The target is a sterol-binding protein from the Bacteroidota/Chlorobiota group, or possibly one domain of it.

Target sequence: MAIETLHDLFEAYQKNFVPERAEGIDATFQLHLSGEGGGDFVLRVRDGHLTIEEGVAENPTTTLRASARDWIDLSLGRANPMTLMMTGRLKVSGSIPMATKFQSMFRTG

The starting design is an 88-residue minibinder: ETLEEAFRRFYRKLAKLVEEKGEDPEELEEEYETLTEENYLEFLIRMFEYVMEVEDEELEEEFNELFEEAQEYNEELRERERRAAAAA

Folding the sequences together gives this model.
Amino acid sequence: MAIETLHDLFEAYQKNFVPERAEGIDATFQLHLSGEGGGDFVLRVRDGHLTIEEGVAENPTTTLRASARDWIDLSLGRANPMTLMMTGRLKVSGSIPMATKFQSMFRTG
Amino acid sequence: ETLEEAFRRFYRKLAKLVEEKGEDPEELEEEYETLTEENYLEFLIRMFEYVMEVEDEELEEEFNELFEEAQEYNEELRERERRAAAAA
């Protein structure tokens, strides 16, 4: 099954989330994803649970901005985050350490 | 305060903390010598490992602030490069 949309991707996030790797973490990730199929999404990690909702959080821990296509490619390992940041295609603000922990919360694959 | 001055202050603080952890800051000094106005963001990406190793909250906050500023500056540089290319 191919991941082609943000809907597909967020279903995969929920399926692959590893509660043990998020233990003790209370964080809110704001995604602003531009372009076709994009939108604004709030990913909350709290008490070993991940929730994903469309919207804008008031005080996110970390904010990430990219196109929806680039975000999907990044999540699937098809794009290098350093390259995306250097070319302005990925912007990260707030806690940079928390941004790096986000990926570790999911099974690879 | 200029971005150059902020980076120098950040570097000096980081180097001191690395020494306090018992590490030789010579590699860090070599990295700092490569710093230019054109690579602020790249420099911070390379410094991330050191920042996490020293485990200092104040330095982390400083790093996060510089990271955002460096992204803004990098966008300005890329925009100026695009305008120069279009005018050629």
């Amino acid at each position: 099954m191919a991941i082609e949309t943000l809907h597909d991707l967020f279903e995969a996030y929920q399926k692959n989330f590893v509660p043990e790797r998020a233990e003790g973490i209370d964080a809110t990730f704001q995604l602003h994803l531009s372009g076709e199929g994009g939108g604004d999404f709030v990913l909350r990690v709290r008490d070993g649970h991940l929730t994903i909702e469309e919207g804008v959080a008031e005080n996110p821990t970390t904010t990430l901005r990219a196109s929806a296509r680039d975000w999907i490619d990044l999540s699937l390992g098809r794009a290098n985050p350093m390259t995306l940041m250097m070319t302005g295609r990925l912007k990260v603000s707030g806690s940079i350490p928390m941004a790096t922990k986000f990926q570790s919360m999911f099974r690879t694959g | 305060e200029t971005l150059e001055e902020a980076f120098r202050r950040f570097y000096r603080k980081l180097a001191k903390l690395v020494e306090e952890k018992g590490e030789d800051p010579e590699e860090l000094e070599e990295e700092y010598e490569t710093l230019t106005e054109e690579n602020y963001l790249e420099f911070l990406i390379r410094m991330f490992e050191y920042v996490m190793e020293v485990e200092d909250e104040e330095l982390e906050e400083e790093f996060n602030e510089l990271f955002e500023e460096a992204q803004e500056y990098n966008e300005e540089l890329r925009e100026r490069e695009r305008r120069a290319a279009a005018a050629a």

The site on the target is largely nonpolar. Met82, Met85, Met86 and Thr87 form one helical patch, and Ile96, Pro97, Thr100 and Lys101 another. Between them run a strand carrying Lys91, Val92 and Ser93 and loop residues including Gly94 and Ser95. The binder meets this surface with its third and fourth helices.

Each effect described here rests on a prediction of the complex, so structures and outcomes alike are computed rather than measured. Every mutant is made from, and compared with, the best design so far.

Could L41P with E75D weaken the interaction with the target? Yes, the prediction is far weaker. In the starting binder, Leu41 on helix 3 rests against the target's Met86, and Glu75 on helix 4 forms a salt bridge with the target's Lys91. The mutant cannot be placed reliably on the target. Proline may disturb the helix and aspartate has less reach, but their effects cannot be separated.

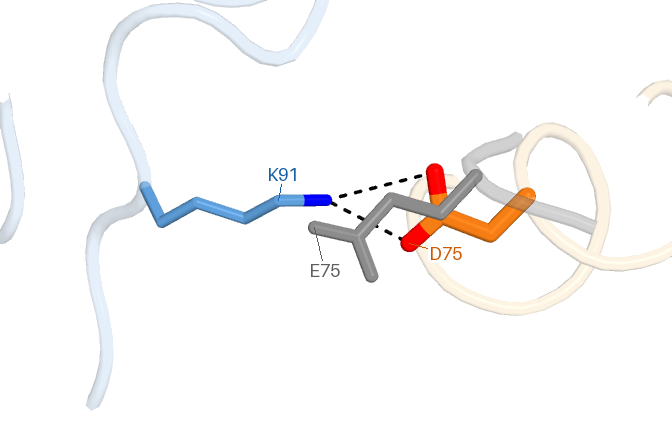
E75D beside the target's Lys91, with the old side chain gray, the new one orange and target residues blue. Throughout, dashed lines are the polar contacts of just the one model drawn; the discussion ignores those that don't recur across predictions.

Is R78E something I'd regret ordering, binding-wise? Probably, since predicted binding gets worse. Arg78, on the binder's helix 4, lies against the target's Thr87, whereas glutamate only grazes Met86 and Thr87. Arginine's long hydrocarbon stem probably supplies packing that a shorter, negatively charged side chain cannot.

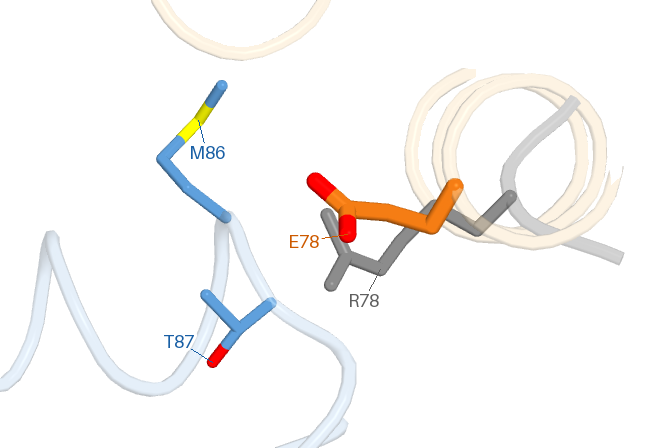
R78E with the target's Met86 and Thr87.

Would you expect L41V with R78H to loosen this binder's hold on the target? Yes, the modelled hold loosens greatly. Where leucine sits against the target's Met86, valine just brushes Met85 and Met86. Histidine gives up the contact with the target's Thr87 and finds no lasting substitute. Both replacements shorten the reach toward the same patch, and either could be responsible.

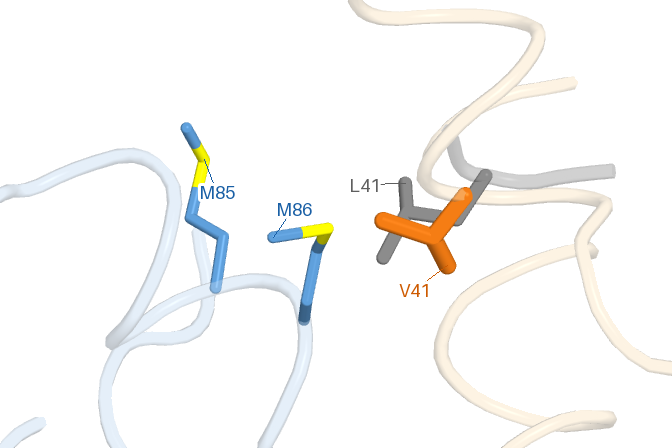
L41V with the target's Met85 and Met86.

Could F48H with E75K weaken the interaction? Yes, it is predicted to. Phe48, on the binder's helix 3, covers the target's Ile96, Pro97 and Thr100, but the more polar histidine keeps only Thr100. Lys75 loses the salt bridge and brings a like charge near the target's Lys91. New contacts elsewhere, including a hydrogen bond from the binder's Arg78 to the backbone of the target's Met86, apparently do not compensate.

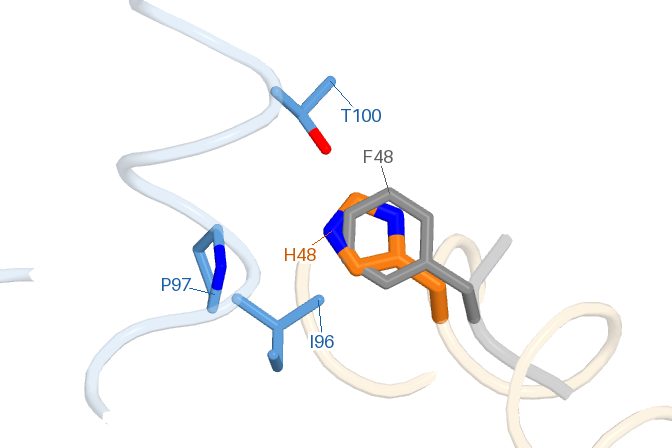
F48H with the target's Ile96, Pro97 and Thr100.

Would I regret ordering E60R with F67M? Probably, as predicted binding is far worse. On the binder's helix 4, Glu60 only skims the target's Pro97, while Phe67 bridges the target's Met85 and Ile96. The mutant yields no trustworthy bound arrangement. Trading a rigid ring for a flexible chain could undo that bridge, though the new arginine may also contribute.

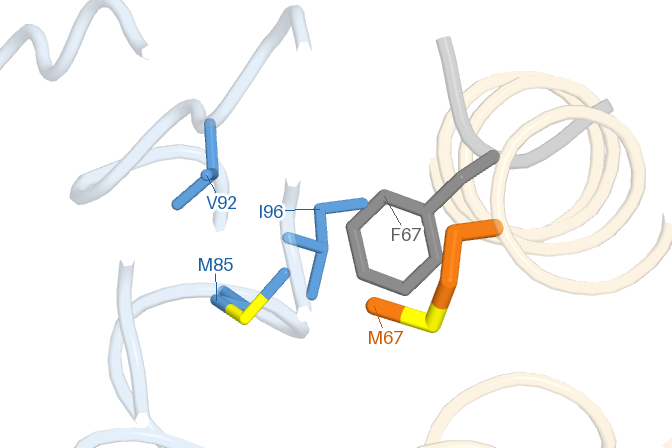
F67M with the target's Met85, Val92 and Ile96.

Would you expect R78L to loosen the hold? No, the modelled hold tightens. Leucine lies against the target's Thr87 as arginine does, and two contacts appear elsewhere: binder Ile45 with target Met85, and binder Gln71 with target Lys91. Leucine probably suits threonine's methyl group while sparing the cost of partly burying a charge. This mutant becomes the best design so far, and Leu78 is carried forward.

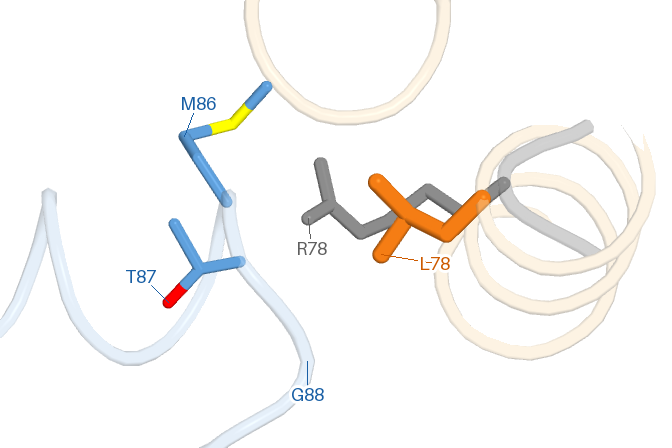
R78L with the target's Met86, Thr87 and Gly88.

Could E42Y with F67H weaken the interaction? Yes, the prediction is weaker. On helix 3, tyrosine keeps glutamate's contact with the target's Met86 and adds Met82. Histidine still touches the target's Met85 and Ile96, although the binder's Glu68 leaves the target's Ser93. The contacts do not readily explain the decline. A polar ring between two greasy side chains may be costly, but the tyrosine cannot be ruled out.

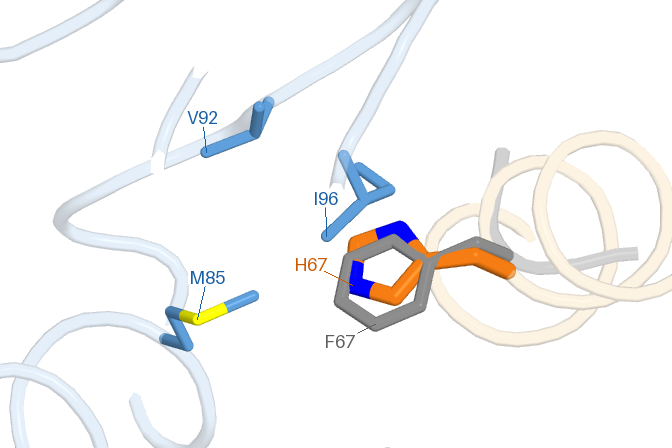
F67H with the target's Met85, Val92 and Ile96.

Is E38G an order I'd regret? Not really, since predicted binding is about the same. Position 38 lies in a binder loop, and neither glutamate nor glycine makes lasting contact with the target, which probably explains the tolerance. The replacement is not kept.

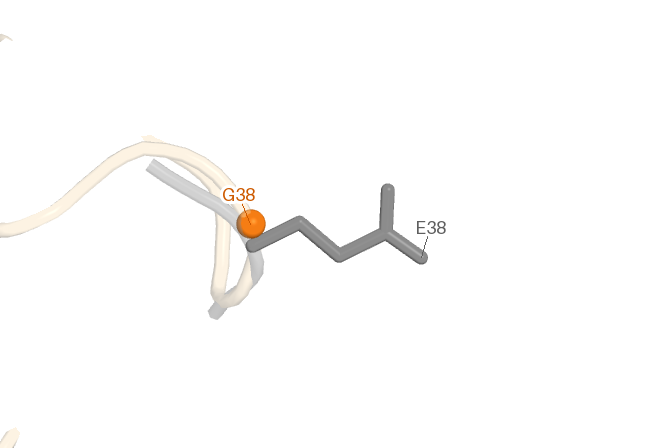
E38G, with no target residue near enough to draw.

Would you expect I45L with E75P to loosen the hold? Yes, it loosens in the model. Ile45, on the binder's helix 3, touches the target's Met82 and Met85, while leucine touches Met82 and Met86. Pro75 loses the target's Lys91, which pairs with the binder's Glu72 instead. The binder's Asn74 also loses its hydrogen bond to the backbone of target Met86, and Leu78 leaves target Thr87. These losses flank the proline and suggest a distorted helix 4, though leucine may share the blame.

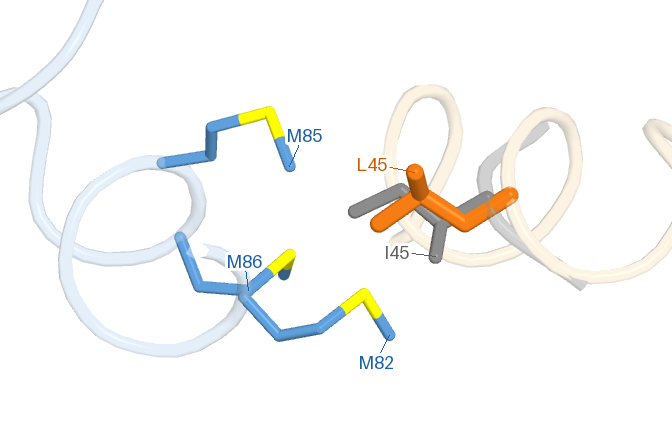
I45L with the target's Met82, Met85 and Met86.

Could Y11F with A87P weaken the interaction? Unlikely, as the prediction stays similar. Binder position 11 is in helix 1 and position 87 is at the tip of helix 4, and neither holds a contact with the target before or after. A proline so near the chain's end probably has little helix to disrupt. Neither replacement is kept.

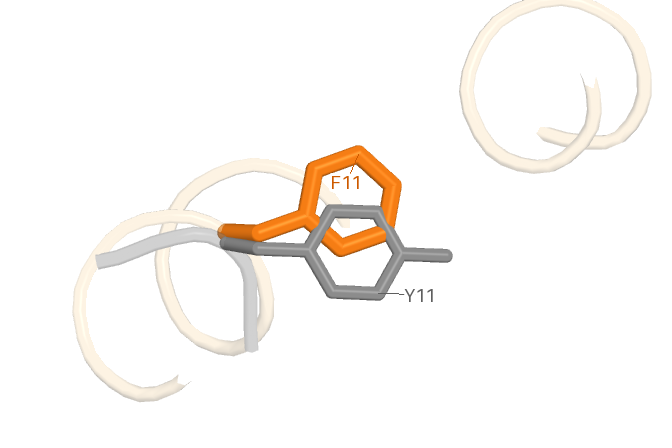
Y11F, with no target residue close enough to show.

Is E58D something I'd regret ordering? Not really, with predicted binding essentially unchanged. This position on the binder's helix 4 keeps its negative charge and engages the target in neither form. The binder's Asn64 picks up a contact with the target's Ser95 to no evident benefit, and Glu58 stays.

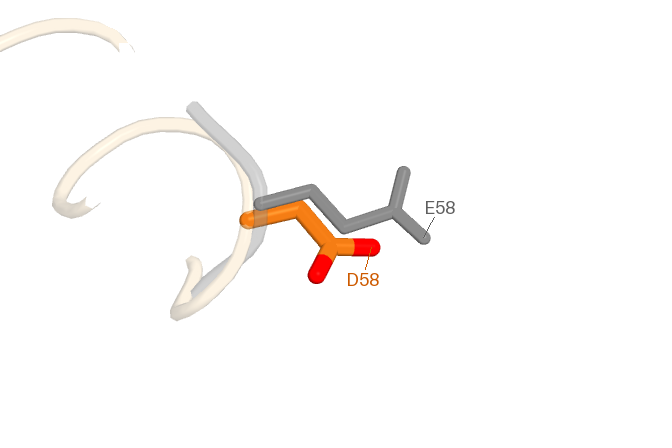
E58D, with no target residue within drawing range.

Would you expect E60V with E75W to loosen the hold? No, the modelled hold is about the same. Valine settles against the target's Pro97, which glutamate only skims, while tryptophan abandons the salt bridge and has no steady target partner. Binder Asn64 gains target Ser95, and binder Ile45 loses target Met85. Gains may offset losses, or the bridge to the target's Lys91 may matter little. Neither replacement is carried forward.

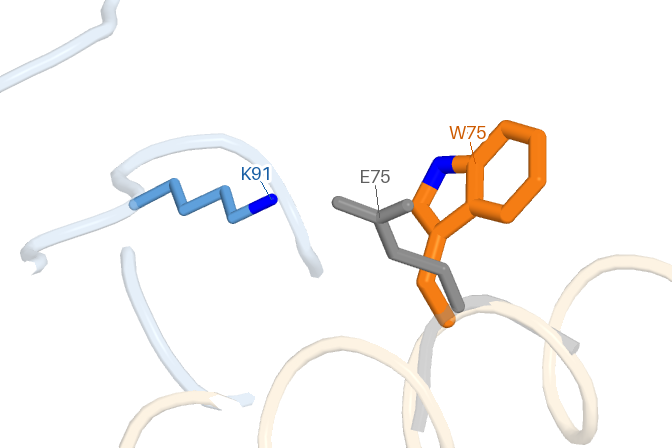
E75W with the target's Lys91.

Could I45T weaken the interaction? Yes, the predicted loss is large. Isoleucine nestles against the target's Met82 and Met85, whereas threonine makes only glancing contact with Asn80 and Met82. Binder Glu42 also parts from target Met86, and binder Gln71 from target Lys91. The smaller, polar side chain probably cannot fill the space beside the methionines, pointing to position 45 as a hydrophobic anchor.

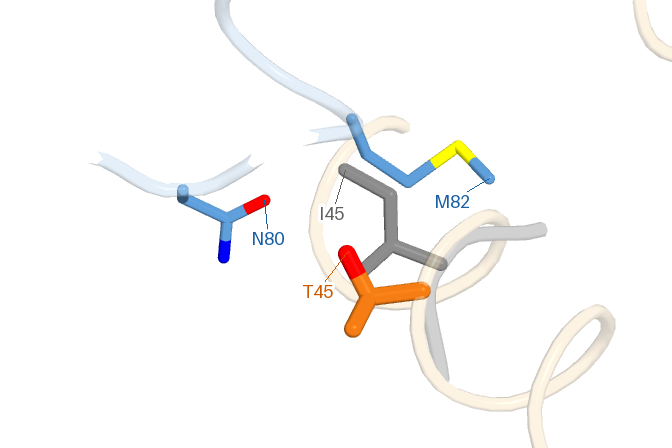
I45T with the target's Asn80 and Met82, the old binder laid onto the new pose.

Would I regret ordering N64R with F67Y? Probably, because predicted binding is much worse. Asn64, on the binder's helix 4, lies against the target's Gly94 and hydrogen-bonds to the backbone of its Ile96, while Phe67 spans the target's Met85 and Ile96. No dependable complex emerges for the mutant. Arginine may be too long to make that bond, and tyrosine's hydroxyl may crowd a nonpolar spot; either could suffice.

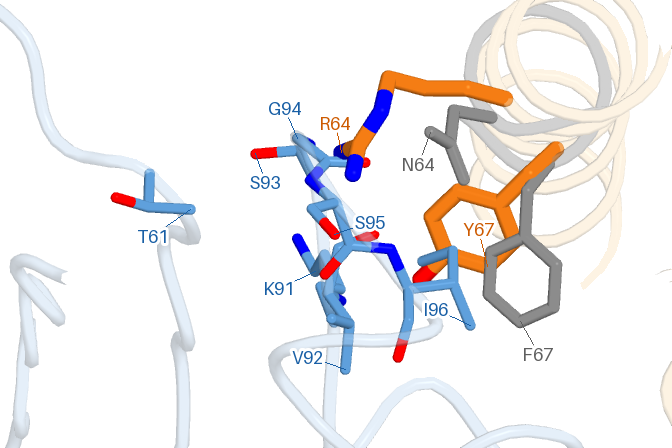
F67Y and N64R near the target's Val92, Ser93, Gly94, Ser95 and Ile96, the mutant laid onto the earlier design's pose.

Would you expect F48L with F63Y to loosen the hold? No, it is predicted to tighten. Leucine keeps phenylalanine's contacts with the target's Ile96 and Pro97 but gives up Thr100. On helix 4, Tyr63 meets the target's Ile96 just as Phe63 does, and the binder's Asn64 gains the target's Ser95. That contact also appears in mutants that show no improvement, so the contacts leave the gain unexplained, and neither replacement can be credited alone. Both join Leu78 in the best design so far.

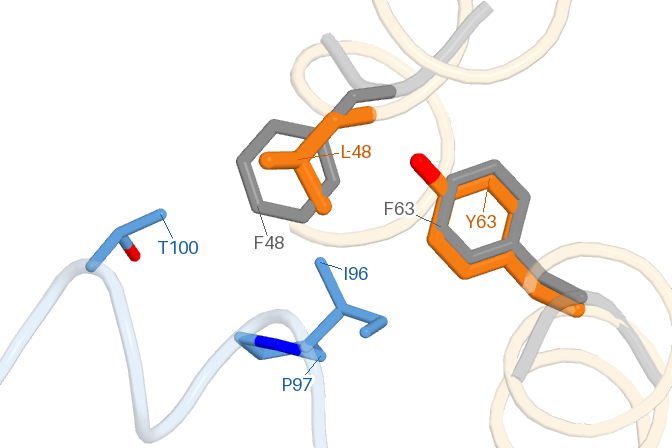
F48L and F63Y with the target's Ile96, Pro97 and Thr100.

Could Y63M weaken the interaction? Yes, the computed interaction is weaker. Methionine keeps tyrosine's contact with the target's Ile96 and adds Pro97, and binder Leu41 gains target Met85. However, binder Leu48 loses target Pro97, and binder Gln71 loses target Lys91. A rigid aromatic ring may organize its neighbors better than a flexible chain does, so Tyr63 stays.

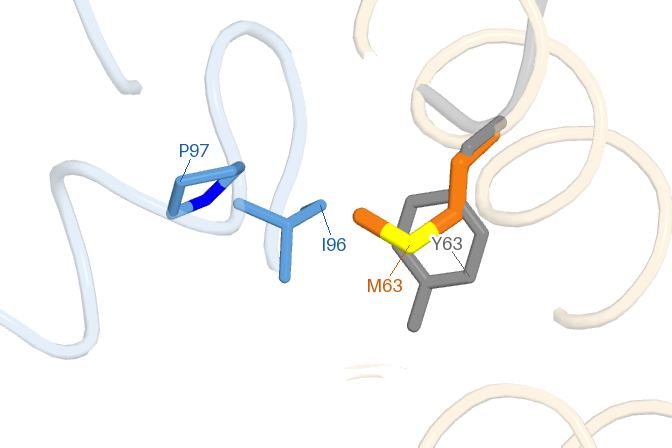
Y63M with the target's Ile96 and Pro97.

The best design overall carries R78L, F48L and F63Y. It is predicted to bind better than the starting design, with a confidently modelled interface.

Final sequence: ETLEEAFRRFYRKLAKLVEEKGEDPEELEEEYETLTEENYLEFLIRMLEYVMEVEDEELEEEYNELFEEAQEYNEELLERERRAAAAA

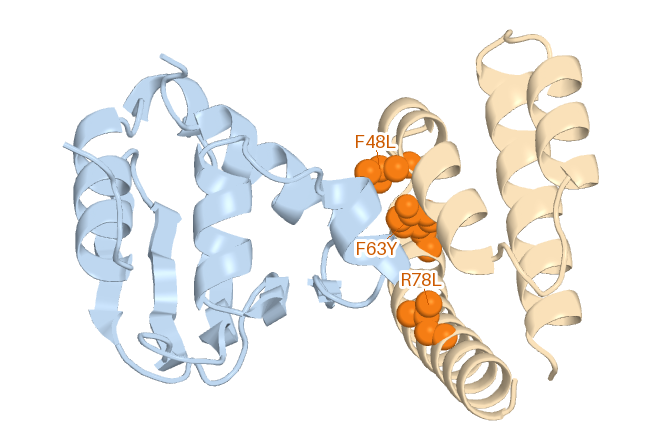
The whole final complex, with the target pale blue, the binder pale orange and side chains that differ from the start as orange spheres.

Against this target, the predictions favor nonpolar cover over both helical patches. On the side of the target's methionines and Thr87, they favor binder Ile45 and Leu78, each supported by single replacements, along with Leu41. Around the target's Ile96 and Pro97, they favor Leu48 paired with an aromatic Tyr63, with Met52 alongside. Phe67 links the patches, and every mutant that replaces it fares worse, although each also carries a second replacement.

The favored design also keeps polar side chains that hydrogen-bond to the target's backbone: Asn64 to Ile96, Gln71 to Val92 and Asn74 to Met86, none of them tested alone. Binder Glu75 pairs with the target's Lys91, but that bridge appears dispensable in at least one setting.

The predictions argue against a small polar residue at binder position 45, glutamate at 78 and methionine at 63. Less directly, they discourage shortening Leu41, putting histidine at 48 or 67, and placing proline in the stretches of helix that touch the target. The replacements tried away from the interface make little predicted difference.